Scientist: The target is the H15 domain of histone H1 from Eremothecium gossypii: PLPKYKDLIVEAVVSLAERGGSSRQAIKKFIRDKYAVGAKFDGQFNLAVKRGLEAGELAQPKGPAGSIKLLK

The starting antibody Fv, with heavy (HC) and light (LC) chains each numbered sequentially, is: VH: QVQLVQSGAEVKKPGSSVKVSCKASGYGSDIYIVSWVRQAPGQGLEYLGIIVPIKGITNYNEKFKGRVTITADKSTSTAYMELSSLRSEDTAVYYCAREDFVVNESGESTDVWGQGTMVTVSS VL: DVVMTQSPLSLPVTLGQPASISCRSSQSLVESNGDTKLYWFQQRPGQSPRRLIYEVSNRASGVPDRFSGSGSGTDFTLKISRVEAEDVGVYYCMQSQGSTATFGQGTKLEIK

Colleague: All structures and binding outcomes here are predictions, with no measurements behind them.

Scientist: Is the HC Val102Trp mutant worse at binding than the starting design?

Colleague: No, it is predicted to be about equivalent, so the start remains the running best. Either side chain in CDR-H3 rests against target Leu70, Leu71 and Lys72, suggesting room for extra hydrophobic bulk but little reward.

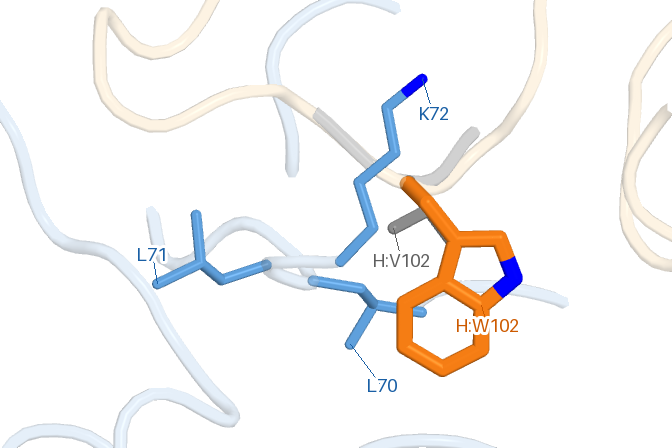
HC Val102Trp, with the old side chain gray, the new one orange, and target Leu70, Leu71 and Lys72 blue. Here and below, any dashes link polar atoms that lie close in one sampled model; some don't hold up in repeat predictions, and the text doesn't count them.

Scientist: Is binding lost with HC Val52Phe?

Colleague: Yes, predicted binding declines sharply. This CDR-H2 valine just grazes target Val14 and Ala17, and the mutant cannot be placed reliably. The ring may be too bulky for that space.

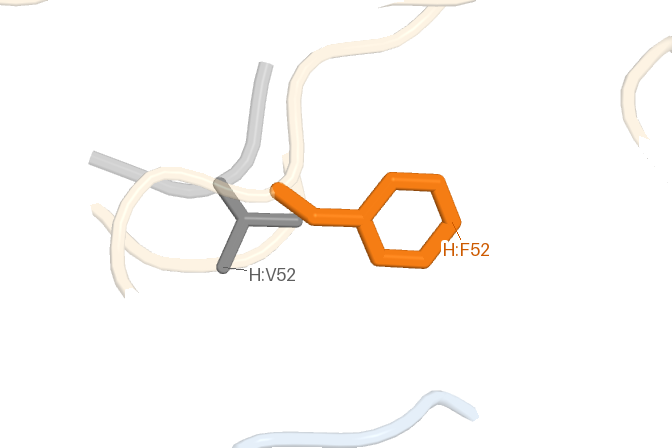
HC Val52Phe, with the old binder laid onto the new pose and no target residue close enough to draw.

Scientist: Before I order HC Asp111Ile with LC Thr36Ser, does the pair hurt binding?

Colleague: No, it is predicted to help, and both swaps enter the running best. HC position 111, in CDR-H3, has no lasting target contact either way. LC position 36, in CDR-L1, loses a faint touch on target Lys62, and LC Glu55 loses its salt bridge to that lysine. The contacts don't explain the gain, and neither swap can be credited alone.

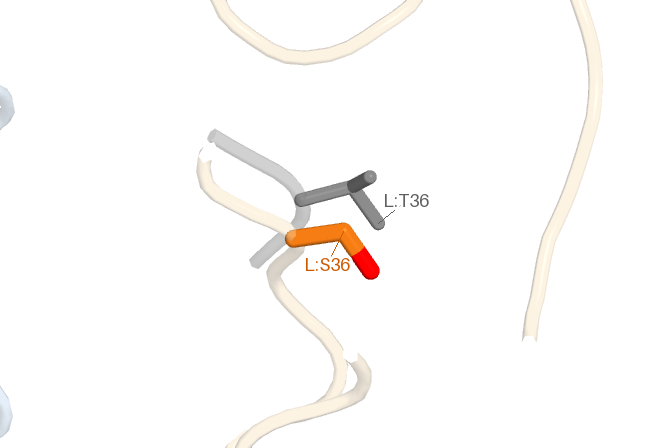
LC Thr36Ser, with no target residue close enough to draw.

Scientist: Does LC Ser99Ala bind worse than the running best?

Colleague: No, it is modelled as roughly equal, and we keep serine. In CDR-L3, serine sits against target Ala17, while alanine only brushes Leu16, Ala17 and Arg19. Salt bridges gained from LC Lys37 to target Glu18 and from LC Glu55 to target Lys62 bring no net benefit.

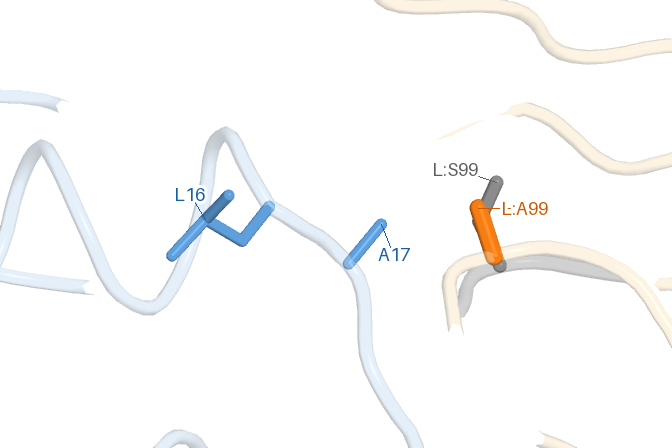
LC Ser99Ala beside target Leu16 and Ala17.

Scientist: Is binding lost with HC Val102Ser plus HC Asn104Phe?

Colleague: Yes, computed binding falls steeply. In the running best, HC Val102 lies against target Leu70 and Lys72, and HC Asn104 skims Leu71. The mutant has no trustworthy bound arrangement. Lost hydrophobic contact or the added ring could be responsible.

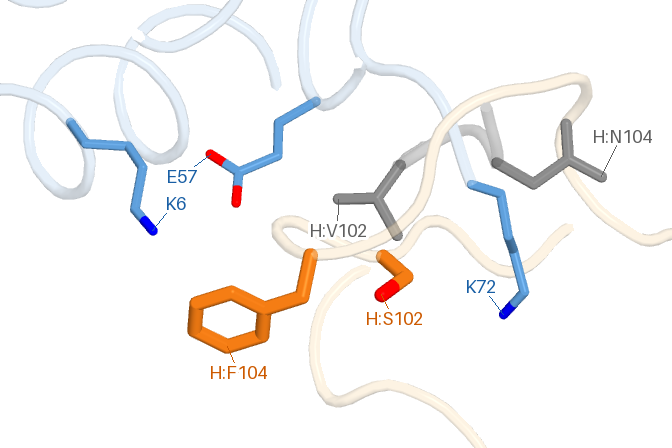
HC Val102Ser and Asn104Phe, with the old binder laid onto the new pose, near target Lys6, Glu57 and Lys72.

Scientist: Before HC Val103Asp with LC Gly98Lys goes on the order sheet, does it hurt?

Colleague: Yes, binding is expected to suffer badly, and no dependable pose emerges. HC Val103 nestles against target Lys69 and Leu71 and forms backbone-to-backbone hydrogen bonds with Leu70 and Lys72. LC Gly98, in CDR-L3, grazes target Ala17, Glu18 and Arg19. Aspartate may suit that strand-like pairing poorly, or lysine may crowd CDR-L3; their effects can't be separated.

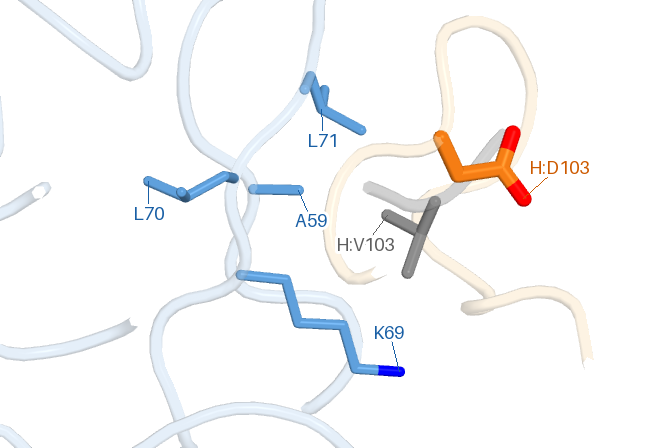
HC Val103Asp with target Ala59, Lys69, Leu70 and Leu71.

Scientist: Is HC Glu99Gln a weaker binder than the running best?

Colleague: Yes, it is predicted to be weaker. This CDR-H3 glutamate lies against target Arg19 and forms a salt bridge with it. Glutamine keeps the packing but lacks the charge, and LC Lys37 also loses its hold on Arg19. Salt bridges gained elsewhere apparently don't compensate.

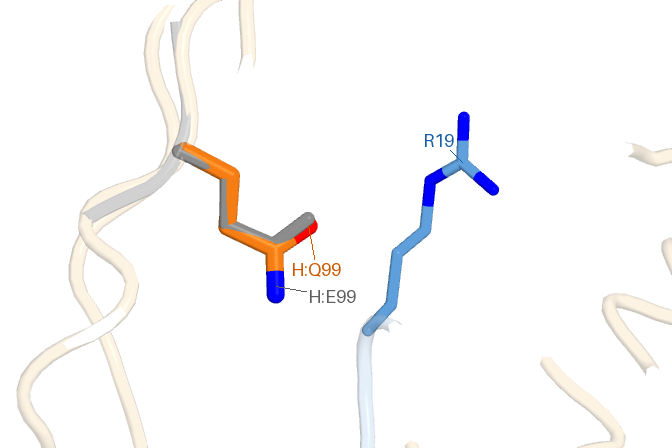
HC Glu99Gln beside target Arg19.

Scientist: Is binding lost with HC Glu99Tyr?

Colleague: Yes, modelled binding declines. Tyrosine still leans on target Arg19 and adds a hydrogen bond to the Gly20 backbone, but the salt bridge disappears. HC Val103 also loses its contact with target Leu71 and its backbone bond to Lys72. Both replacements point to a need for negative charge here, so glutamate stays.

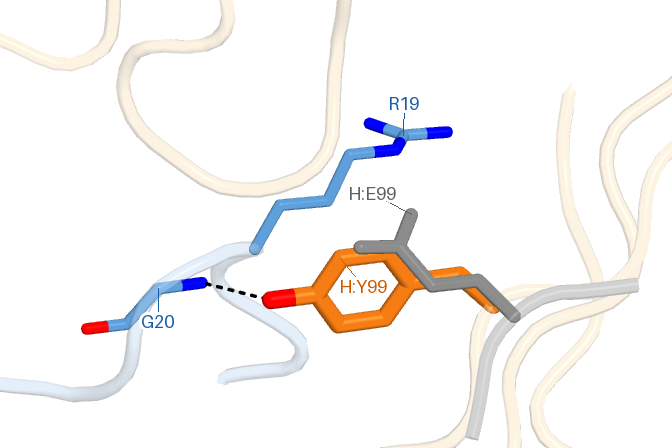
HC Glu99Tyr beside target Arg19 and Gly20.

Scientist: Before I order LC Glu55Asp, does it hurt binding?

Colleague: Yes, predicted binding suffers. Either acid at this CDR-L2 position forms a salt bridge with target Lys69, and the heavy chain even gains contacts with target Arg19 and Val14. The contacts leave the decline unexplained, though aspartate's shorter reach might strain the geometry.

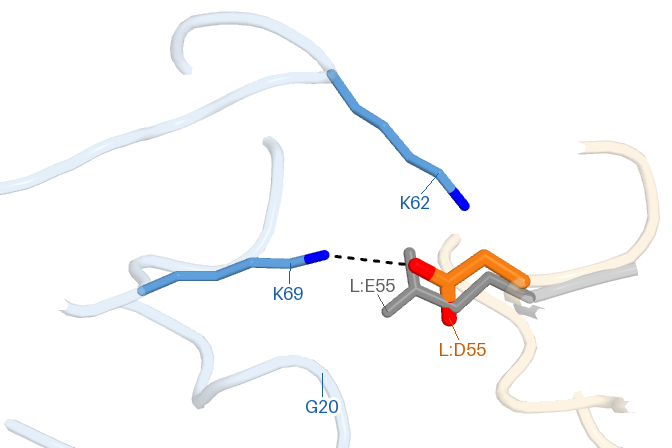
LC Glu55Asp with target Gly20, Lys62 and Lys69.

Scientist: Is HC Phe101Leu worse at binding than the running best?

Colleague: No, it is predicted to be better and is carried forward. The CDR-H3 phenylalanine covers target Val14 and Ala17, whereas leucine retains only Ala17. Meanwhile HC Ile31 reaches target Leu70, HC Ile33 meets target Arg19, and LC Glu55 regains its bridge to target Lys62. A smaller side chain may let neighbouring loops settle closer.

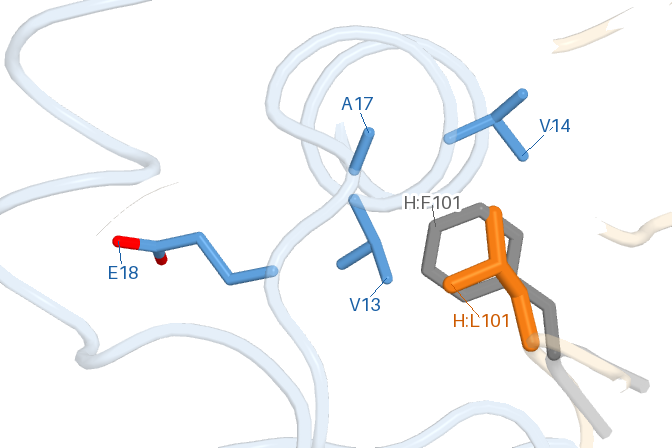
HC Phe101Leu with target Val13, Val14, Ala17 and Glu18.

Scientist: Is binding lost with LC Thr100Trp?

Colleague: Yes, computed binding drops. Either residue in CDR-L3 only brushes target Arg19. CDR-H2 gains some packing, but those new HC Ile31 and Ile33 contacts vanish, as does a salt bridge from HC Asp100 to target Lys72. The large ring may shift how the antibody sits.

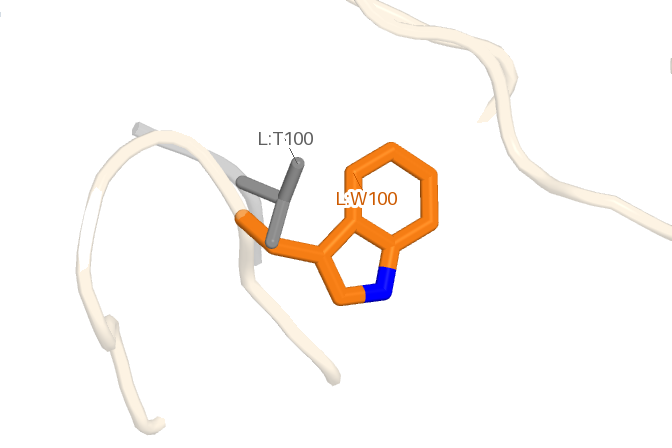
LC Thr100Trp, with no target residue close enough to draw.

Scientist: Before I put HC Leu101Gln on the order sheet, does it hurt?

Colleague: No, it is predicted to help slightly and becomes the running best. Where leucine meets target Ala17, glutamine rests on Val14 and hydrogen-bonds to its backbone. HC Lys55 also reaches Val14, although HC Ile31, Ile33 and Asp100 lose their respective contacts with target Leu70, Arg19 and Lys72. An amide plausibly suits this spot because backbone groups near a helix end often lack partners.

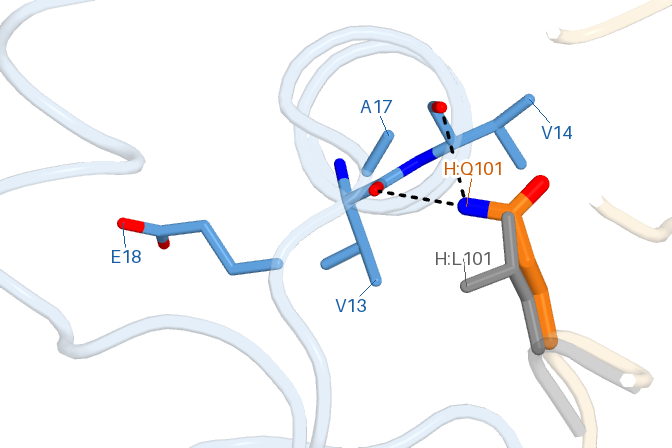
HC Leu101Gln with target Val13, Val14, Ala17 and Glu18.

Scientist: Does LC Thr100Ser bind worse than the running best?

Colleague: No, its predicted binding is about the same, and threonine stays. Both graze target Arg19, so threonine's methyl group seems dispensable.

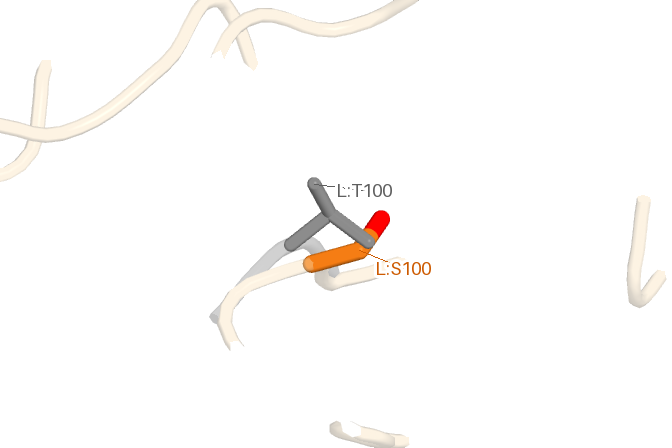
LC Thr100Ser, with no target residue close enough to draw.

Scientist: Is binding lost with LC Tyr39Gln?

Colleague: No, it is expected to be preserved, though the swap isn't kept. This CDR-L1 tyrosine lightly touches target Arg19 and Gly20, and glutamine only Arg19. Nearby, LC Ser32 gains a hydrogen bond to the target Ala65 backbone, while LC Asn33 lets go of target Ser23 and Ser67. Such gains and losses may cancel.

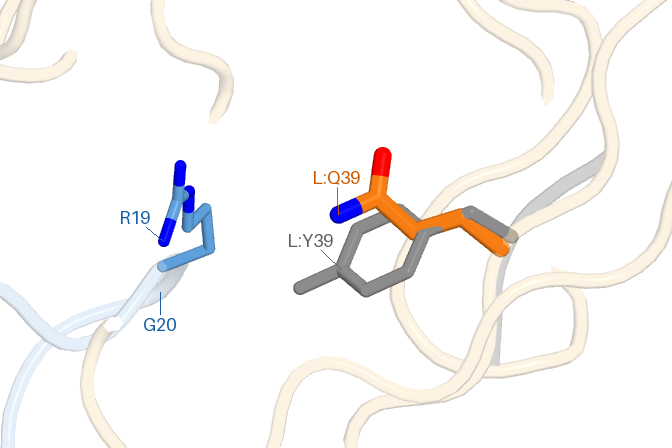
LC Tyr39Gln beside target Arg19 and Gly20.

Scientist: Before I order LC Glu31Gln with LC Ser99Ala, does the pair hurt binding?

Colleague: No, it is predicted to be essentially neutral, leaving the running best unchanged. LC Glu31, in CDR-L1, has no persistent contact, and glutamine merely skims target Glu18 and Ser67. Alanine again loosens the contact with target Ala17. HC Thr110 gains a hydrogen bond to target Lys72, while LC Glu55 loses its bridge to target Lys62.

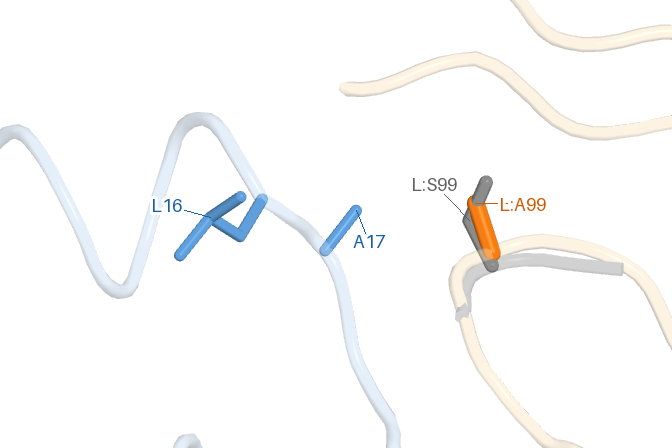
LC Ser99Ala in the paired mutant, beside target Leu16 and Ala17.

Scientist: Which design is best overall?

Colleague: The one carrying HC Phe101Gln, HC Asp111Ile and LC Thr36Ser, which has a confidently modelled interface and is predicted to bind far better than the start: VH: QVQLVQSGAEVKKPGSSVKVSCKASGYGSDIYIVSWVRQAPGQGLEYLGIIVPIKGITNYNEKFKGRVTITADKSTSTAYMELSSLRSEDTAVYYCAREDQVVNESGESTIVWGQGTMVTVSS VL: DVVMTQSPLSLPVTLGQPASISCRSSQSLVESNGDSKLYWFQQRPGQSPRRLIYEVSNRASGVPDRFSGSGSGTDFTLKISRVEAEDVGVYYCMQSQGSTATFGQGTKLEIK

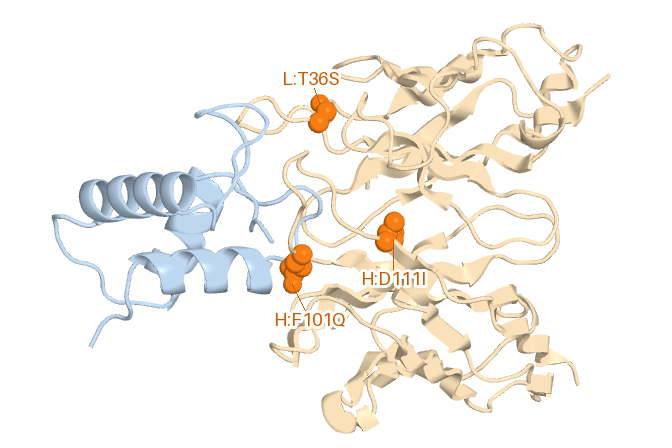
The whole final complex, with the target pale blue, the binder pale orange and side chains that differ from the start as orange spheres.

Scientist: What does this target want from a binder?

Colleague: The predictions favor surrounding the target's Arg19 loop with a negative charge at HC Glu99 and hydrogen bonds from HC Ser35, LC Lys37 and LC Ser96. Along target Lys69 to Lys72, they favor hydrophobic residues at HC 102 and 103 with backbone pairing, though the evidence against polar residues there comes only from paired swaps. Target Lys62 and Lys69 are met by acids, with glutamate preferred to aspartate at LC 55. Beside target Val14, HC 101 does better with something smaller than phenylalanine, and glutamine's backbone hydrogen bond may give it a slight edge over leucine.

They also favor keeping HC Ile111 and LC Ser36 together, for reasons the contacts don't reveal. Modest changes at LC 31, 39, 99 and 100 are tolerated. The things to avoid are removing the charge at HC 99 and putting large aromatic rings at HC 52 or LC 100, where light contact need not mean spare room.